The starting design was a 94-residue minibinder that laid its first and third helices against an HD family hydrolase from Enterobacterales.

Target sequence: MSFIQTLSGKKFDYINSTIDDIDIEDIAGALSNICRFAGHLSEFYSVAQHSVMCSQLVAPEFAFEALMHDAAEAYCLDIPAPLKALLPDYRRIETRTDQLIRLKFGLPLDETYLVKYADLTMLATERRDLDIDDGSIWPILEGIPPTDLFEIHPLRPGQAFGLFINRFNELMELRQCAA

Starting binder: MSKKEIRRILKFLQEAIKHLQRLIREAKKEKDTPEIRELLREIEELKEEAEEAMKELEEAESDEELEEVDKISRKIAKKVFQVHLRFQKYKRRQ

This is the structural model for those sequences.
């Protein structure tokens, strides 16, 4: 058995799924319940909230990609990079899942460099605001300051879900009008 | 470099130019100050860089030329992100 049943009642098959098996409310629901940093934080902070805040750092042309950049984690979880490096079959499945999501929503199949910078800027900001700054140098953050545009105030799952869905709808309307 | 990667770079450059054009329009609506004049100059120069990169992408004939355009596009992406954030900070202070 290579599938899970999602919140909407759909079956997502890691091997055989298609774009028809992907649902934005399943994505928003799962991401709002997944804590970043594998839960090693003093309070809950979701992938959903992270994704919304990434989308706020970039122009509208890139905001939808930024919102959705971690959407595969709704099916594959937020696995730390050192662990992924030891799990090539997982990486293949995660990549397939990401490609399906990007195909469904009309996103570039490879991450845009600008969205990568937004993600790293959020990492620097999370380090500043979430009690995980140990004073050491993090090489991946070299030359990437946290943003001054906001401070992170962690949201509960229901709040993060609402925030994600509202941002998704807003950006989908903008994309439809620009098309 | 594959056709897929070339289309990805082109799409990025097109979207970047569109955004920079919007920033130029928005910056021209702001009060004429030294900070806005400097920001507008940087945005206009960056837009020209992105337009030149698109031309270089269209004219590229070798994998080496395509790789060079990809490198330039990565630098442009960083600058677009940075100038966008600078403009957002400026707007927030207003």
């Amino acid at each position: 058995m290579s599938f899970i049943q999602t919140l909407s009642g759909k079956k997502f098959d890691y091997i055989n799924s298609t774009i028809d098996d992907i649902d934005i409310e399943d994505i928003a629901g799962a991401l709002s319940n997944i804590c970043r940093f594998a839960g090693h934080l003093s309070e809950f902070y979701s992938v959903a909230q992270h994704s919304v805040m990434c989308s706020q750092l970039v122009a509208p042309e890139f905001a939808f990609e930024a919102l959705m950049h971690d959407a595969a984690e709704a099916y594959c979880l937020d696995i730390p990079a050192p662990l992924k490096a030891l799990l090539p079959d997982y990486r293949r499945i995660e990549t397939r899942t990401d490609q399906l999501i990007r195909l469904k929503f009309g996103l570039p199949l490879d991450e845009t460099y600008l969205v990568k910078y937004a993600d790293l800027t959020m990492l620097a900001t999370e380090r500043r605001d979430l009690d995980i700054d140990d004073g050491s140098i993090w090489p991946i953050l070299e030359g990437i300051p946290p943003t001054d545009l906001f401070e992170i105030h962690p949201l509960r799952p229901g709040q993060a879900f609402g925030l994600f869905i509202n941002r998704f709808n807003e950006l989908m309307e903008l994309r439809q009008c620009a098309a | 470099m594959s056709k897929k990667e070339i289309r990805r770079i082109l799409k990025f450059l097109q979207e970047a130019i569109k955004h920079l054009q919007r920033l130029i329009r928005e910056a021209k609506k702001e009060k004429d100050t030294p900070e806005i004049r400097e920001l507008l100059r940087e945005i206009e120069e960056l837009k020209e860089e992105a337009e030149e990169a698109m031309k270089e992408l269209e004219e590229a004939e070798s994998d080496e030329e395509l790789e060079e355009v990809d490198k330039i596009s990565r630098k442009i992406a960083k600058k677009v992100f940075q100038v966008h954030l600078r403009f957002q900070k400026y707007k927030r202070r207003q």

Helix 1 ran past target Glu61, Phe62 and the loop around Asp110. Helix 3 covered target Tyr113, Leu114 and Tyr117, set its own Phe81 against a patch including target Leu57, Val58 and Ala118, and ended near target Asp148 and Leu149. All structures and binding effects here were computed, and none was tested at the bench. Each mutant was built on, and compared with, the best design so far, called the working design.

## Mutant 1

In this model, p.Arg74Gln + p.Lys78Ser appeared to leave the binder far worse at binding. On helix 3, Arg74 had hydrogen-bonded to target Tyr113, and Lys78 had rested against target Tyr117. The mutant had no reliable placement, perhaps because shorter polar side chains covered those rings poorly.

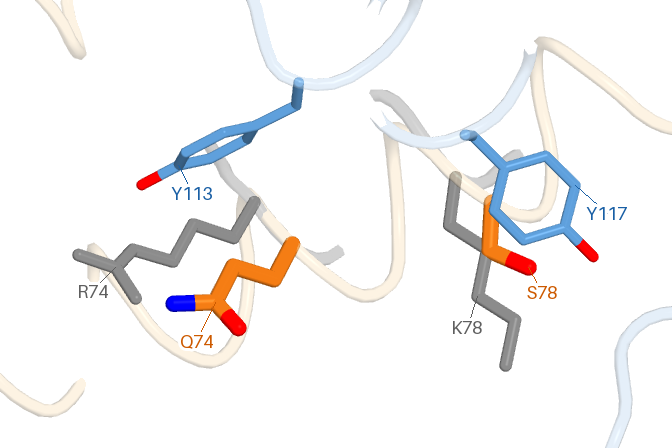
Binder p.Arg74Gln + p.Lys78Ser, with old side chains in gray, new ones in orange, and target Tyr113 and Tyr117 in blue. In every panel, a dashed line is a polar contact in that particular model; the text goes by what most predictions agree on, which may be fewer bonds.

## Mutant 2

The p.Ile9Gln + p.Glu15Thr mutant was predicted to bind much more tightly and became the working design. On helix 1, Thr15 kept the contact with target Phe62 and added Glu61, while position 9 had no consistent partner before or after. Removing a negative charge near target Glu61 may have helped, but neither mutation was tried alone.

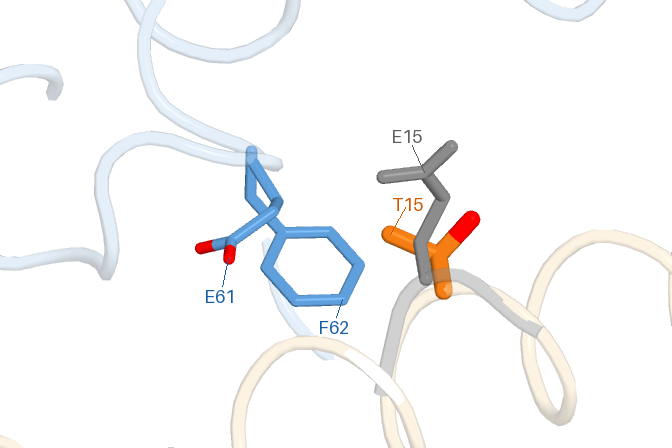
Binder p.Glu15Thr beside target Glu61 and Phe62.

## Mutant 3

One would expect p.His84Tyr to bind more tightly than the working design, and it was carried forward. The larger ring on helix 3 still touched target Val58 and Ala59 and now reached Leu57, plausibly outweighing a lost hydrogen bond to the Ala59 backbone. Elsewhere, binder Gln9 gained a hydrogen bond to the backbone of target Glu111.

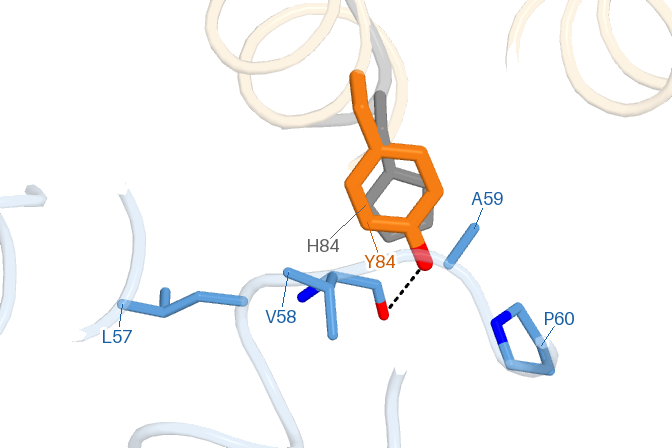
Binder p.His84Tyr with target Leu57, Val58, Ala59 and Pro60.

## Mutant 4

Basically, p.Asp70Tyr + p.Ser73Asp + p.Phe81Met pushed predicted binding sharply downward. Binder Phe81 had contacted target Leu57, Val58, Tyr117, Ala118 and Thr121, whereas methionine only grazed Leu114. Binder position 70 also lost its hydrogen bond to target Tyr113, Asp73 found no lasting partner, and the binder shifted, so the damage may have been spread along helix 3.

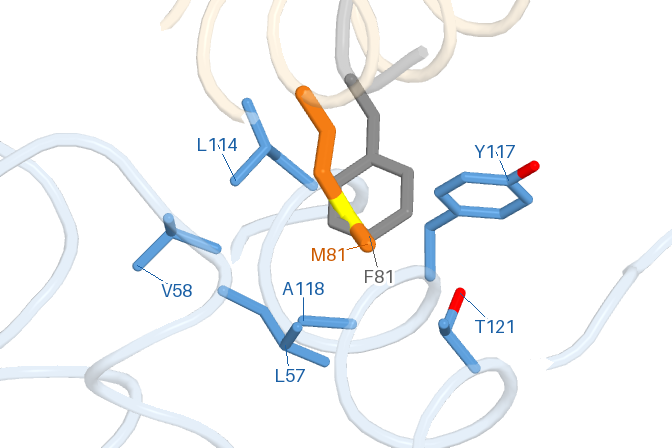
Binder p.Phe81Met among target Leu57, Val58, Leu114 and Tyr117.

## Mutant 5

As modelled, p.Ala16Phe + p.Ser73Asp + p.Phe81Gln made a much poorer binder, with no dependable pose. Binder Ala16 had sat against target Phe62, where a bulky ring might not fit, and Gln81 would bring a polar amide to a largely nonpolar patch. Either could have mattered, as could the new charge near target Tyr113.

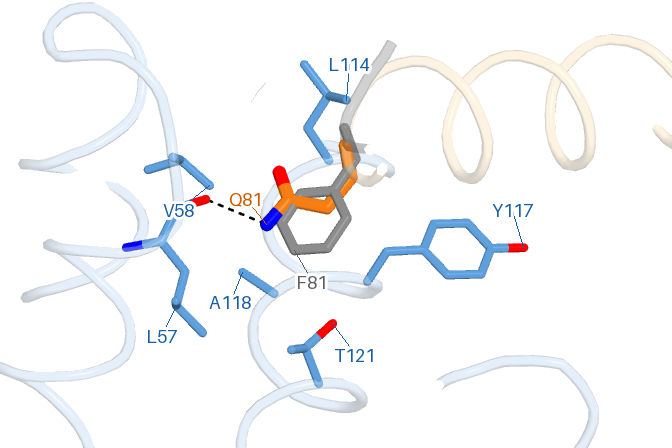
Binder p.Phe81Gln with target Leu57, Val58, Tyr117 and Ala118.

## Mutant 6

For p.Gln9Asp + p.Arg74Lys + p.Val80Ala, the prediction was far looser binding, in a different pose. Binder Gln9 had hydrogen-bonded to the backbone of target Glu111 and Tyr113, but Asp9, whose side chain lacks a hydrogen-bond donor, ended up by target Ala59. Binder position 74 traded target Tyr113 for a salt bridge with Glu61, and position 80 lost touch with target Leu114.

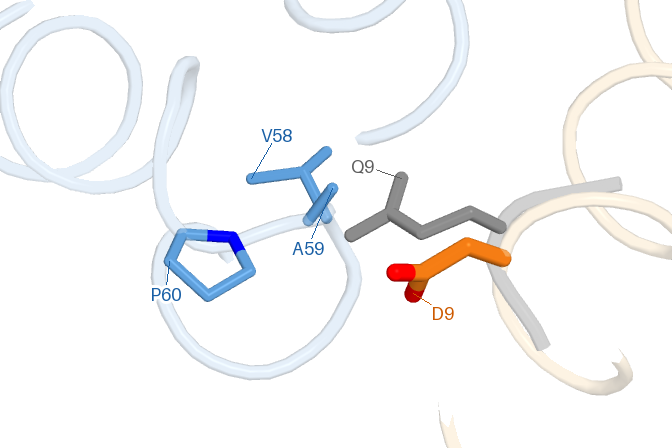
Binder p.Gln9Asp near target Val58, Ala59 and Pro60, with the old binder laid onto the new pose.

## Mutant 7

One would expect p.Gln9Met + p.Leu13Val to bind far more weakly than the working design. No trustworthy pose emerged. Methionine could not reproduce the amide hydrogen bonds of binder Gln9, and valine may have been too short to reach target Leu114 as binder Leu13 had.

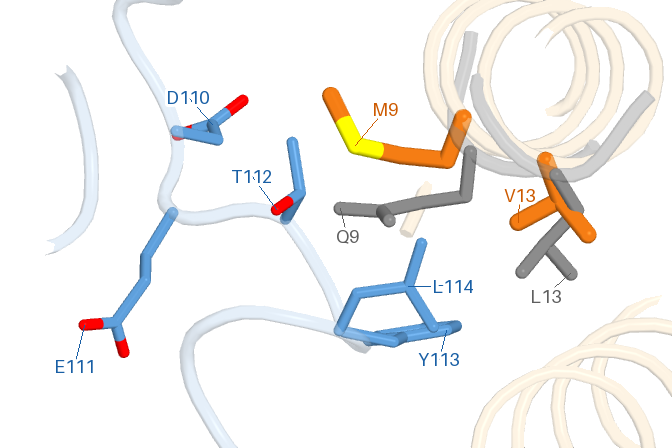
Binder p.Gln9Met + p.Leu13Val laid onto the earlier pose, beside target Asp110 through Leu114.

## Mutant 8

Put simply, p.Phe12Tyr + p.Lys78Asp + p.Phe81Leu sent modelled binding steeply down and left the placement uncertain. Binder Phe12 had nestled among target Phe62, Pro108 and Thr112, possibly with little room for a hydroxyl. Binder Lys78 had lain along target Tyr117 and bonded to the Gly143 backbone, a long reach for aspartate. The share owed to Leu81 could not be separated out.

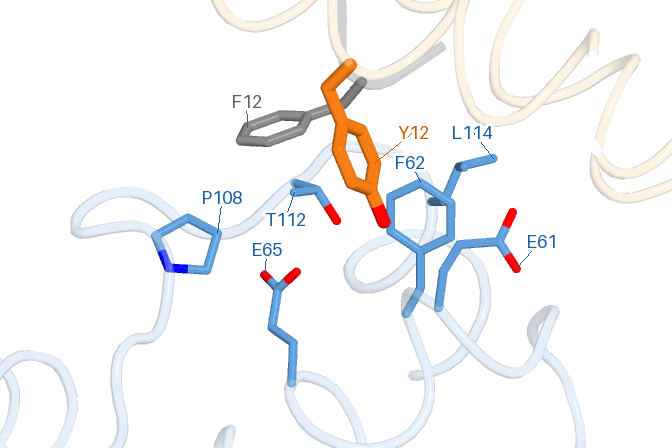
Binder p.Phe12Tyr laid onto the earlier pose, with target Phe62, Pro108 and Thr112.

## Mutant 9

In this model, p.Glu5Leu + p.Phe81Tyr + p.Gln88Arg appeared to weaken binding. Binder Leu5 removed a like-charge pairing with target Asp110, while Tyr81 and Arg88 gained hydrogen bonds to the target backbone at Leu57 and Gln56, respectively. However, the ring at 81 lost target Val58 and Thr121, and binder Tyr84 lost target Leu57, suggesting that the new bonds did not repay the lost packing.

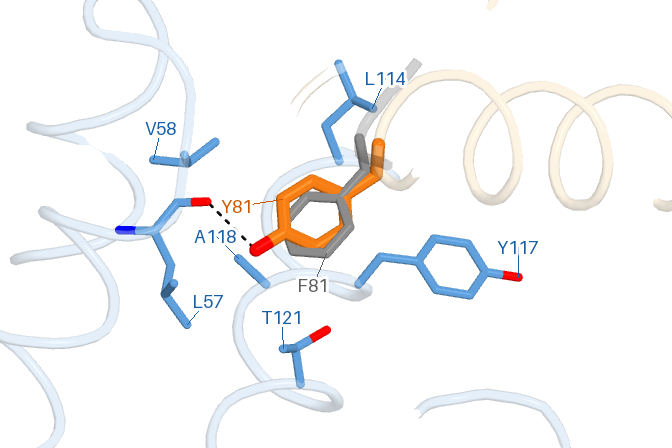
Binder p.Phe81Tyr with target Leu57, Val58, Tyr117 and Thr121.

## Mutant 10

The p.Arg74Leu + p.Phe81Ile mutant was computed to bind more loosely than the working design. Binder Leu74 touched both target Tyr113 and Tyr117, but Ile81 met only target Leu114, giving up the patch that phenylalanine had covered. Isoleucine branches close to the backbone, which may have been an awkward shape there.

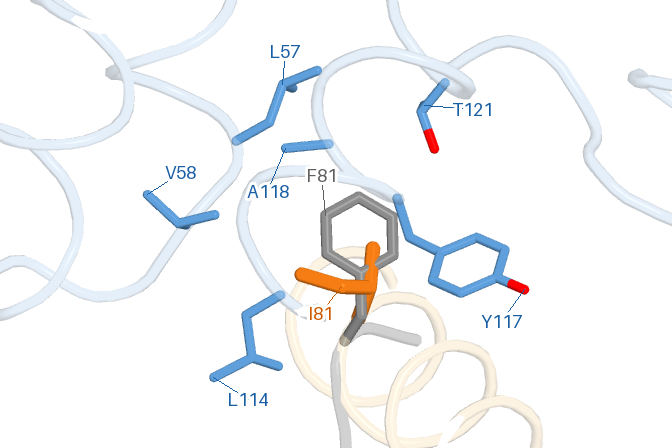
Binder p.Phe81Ile with target Leu114, Tyr117 and Ala118.

## Mutant 11

Weaker binding was the expectation for p.Ser73Asn + p.Leu85Ile. Binder position 73 still only brushed target Tyr113, and position 85 still met target Leu57, so the local contacts explained little. Farther away, binder Gln9 lost its hold on target Glu111 and Thr112, though helix 1 gained other contacts.

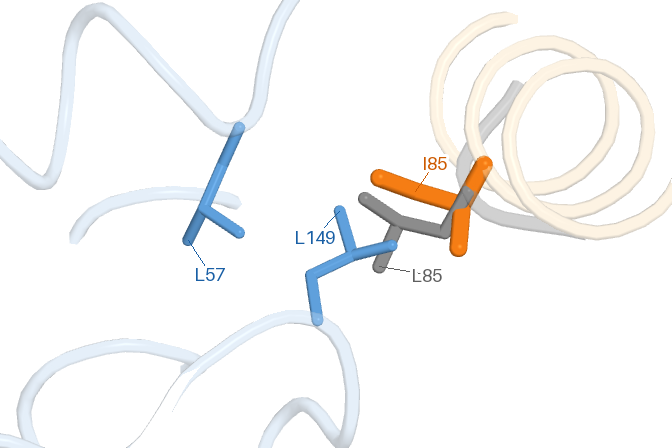
Binder p.Leu85Ile beside target Leu57 and Leu149.

## Mutant 12

Basically, p.Leu13Asp pushed predicted binding downward. Leu13 on helix 1 had leaned on target Leu114, which aspartate hardly reached. Since nothing else was mutated, this was fairly direct evidence that the spot suited a hydrophobic side chain better than a short, charged one.

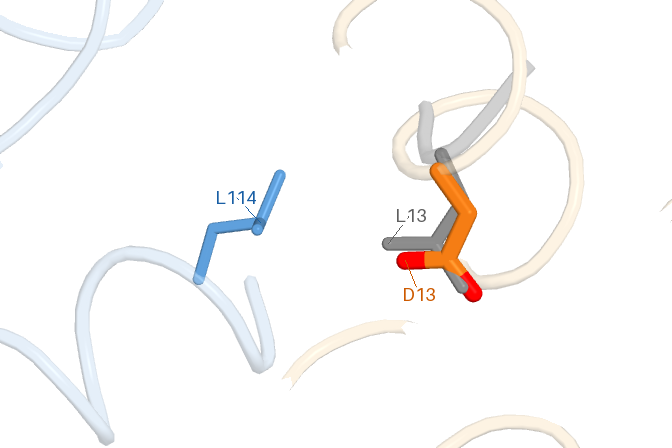
Binder p.Leu13Asp next to target Leu114.

## Mutant 13

In this model, p.Arg74Met + p.Phe81Leu appeared to improve binding, and both mutations joined the working design. Binder Met74 lay across target Tyr113 and Tyr117, where arginine had packed only against Tyr113, and Leu81 retained target Tyr117 and Ala118. Flexible, nonpolar methionine often suits aromatic faces. Leu81 had also been in mutant 8, so its company evidently mattered.

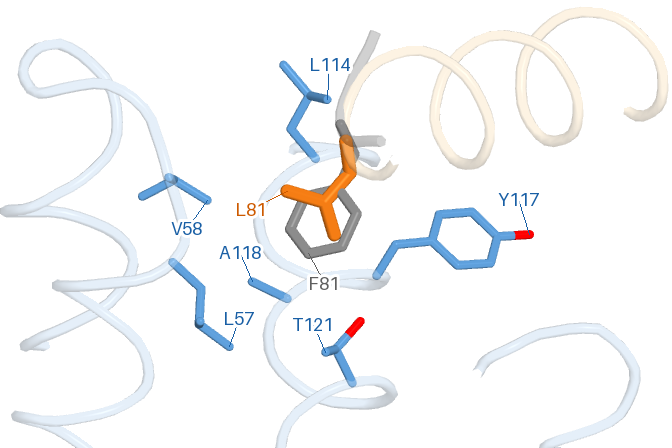
Binder p.Phe81Leu with target Leu57, Val58, Tyr117 and Ala118.

## Mutant 14

The prediction for p.Gln82Arg + p.Leu85Phe was much looser binding, without a convincing pose. Binder Gln82 had hydrogen-bonded to the backbone of target Gly143, and Leu85 had touched target Leu57. Both replacements were larger and might have crowded this part of helix 3.

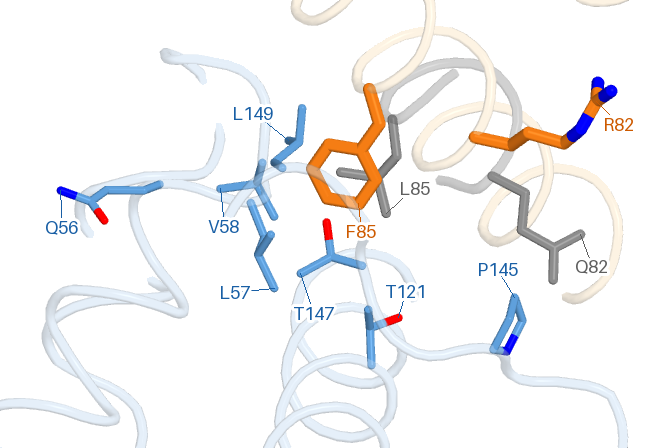
Binder p.Gln82Arg + p.Leu85Phe with target Leu57, Pro145 and Leu149.

## Mutant 15

One would expect p.Lys89Leu to bind more weakly than the working design. Leucine preserved the packing against target Asp148 and Leu149 but lost the hydrogen bond to the Asp148 backbone. Giving up a positive charge beside that acidic residue probably cost something too.

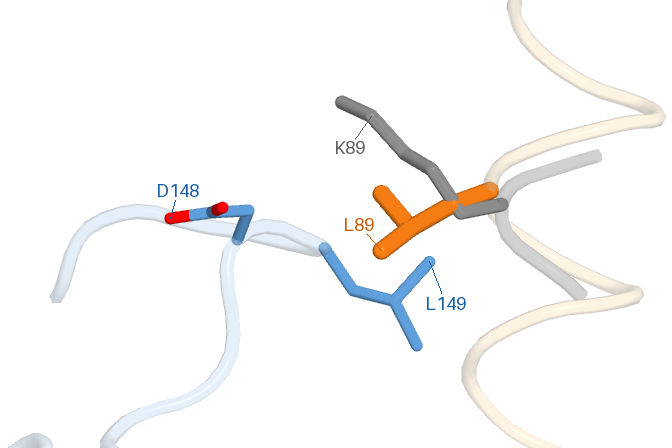
Binder p.Lys89Leu beside target Asp148 and Leu149.

## Mutant 16

In short, p.Phe12Ala + p.Ser73Ala + p.Gln82Phe moved predicted binding upward, and all were kept. Binder Ala12 retained target Phe62 but let go of Pro108 and Thr112, which binder Arg8 now engaged, perhaps using the vacated space. Binder Ala73 stayed against target Tyr113, and Phe82 exchanged a hydrogen bond to target Gly143 for packing on Pro145, a good partner for an aromatic ring. No single mutation could be credited.

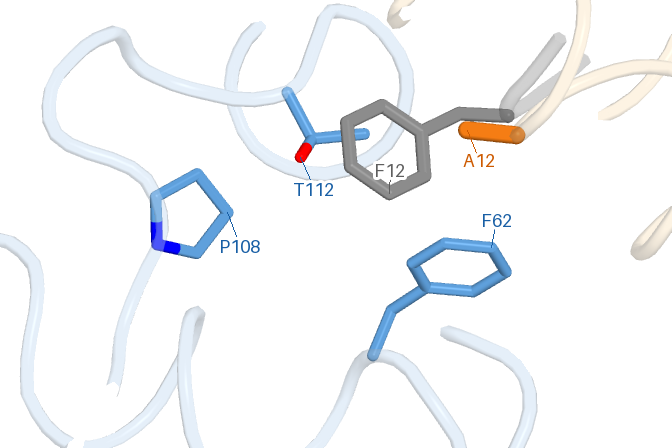
Binder p.Phe12Ala with target Phe62, Pro108 and Thr112.

## Mutant 17

As modelled, p.Gln9Tyr + p.Ala16Leu left the binder far worse at binding, with no settled pose. Binder Gln9 had hydrogen-bonded to target Asp110 and the backbone of Glu111 and Tyr113, an arrangement tyrosine was unlikely to copy. Binder Leu16 may also have crowded target Phe62.

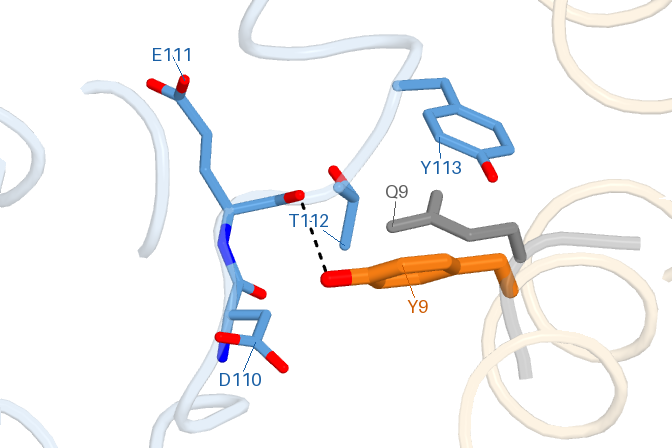
Binder p.Gln9Tyr with target Asp110, Glu111, Thr112 and Tyr113.

## The final design and what the target wanted

The best design was mutant 16, predicted to bind far better than the start, with a confidently modelled interface. It carried p.Ile9Gln + p.Phe12Ala + p.Glu15Thr + p.Ser73Ala + p.Arg74Met + p.Phe81Leu + p.Gln82Phe + p.His84Tyr.

Final binder: MSKKEIRRQLKALQTAIKHLQRLIREAKKEKDTPEIRELLREIEELKEEAEEAMKELEEAESDEELEEVDKIAMKIAKKVLFVYLRFQKYKRRQ

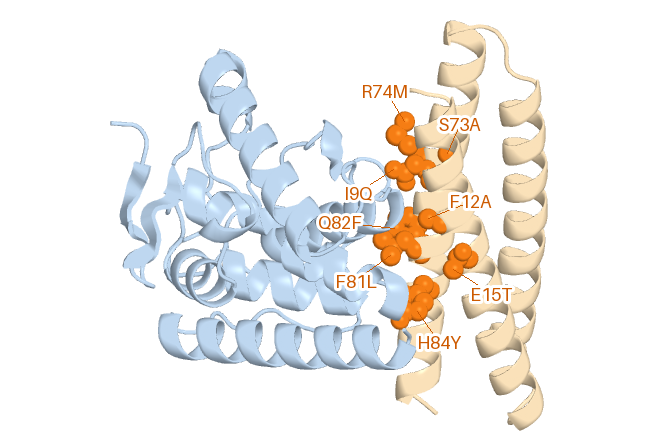
The whole final complex, with the target in pale blue, the binder in pale orange and side chains changed from the start as orange spheres.

The predictions favored a largely nonpolar face over target Tyr113, Leu114, Tyr117 and Ala118, supplied by binder Leu13, Ala73, Met74, Ala77, Val80 and Leu81, along with the long chain of Lys78. Beside it, binder Tyr84 and Leu85 covered the region around target Leu57, and Phe82 met target Pro145.

At the target's loops, they favored hydrogen-bond donors: binder Arg8 and Gln9 around target Asp110, and binder Lys89 and Arg92 at target Asp148 and Leu149. Small side chains at binder positions 12 and 16 appeared to suit target Phe62. Single mutations supported Tyr84, Leu13 and Lys89, while the other preferences rested on combined mutations or contacts alone.

The predictions disfavored aspartate at binder position 13 and leucine at 89. Less certainly, they argued against replacing Gln9, shortening Lys78, adding bulk at 16 or 85, and putting glutamine, tyrosine, methionine or isoleucine at 81.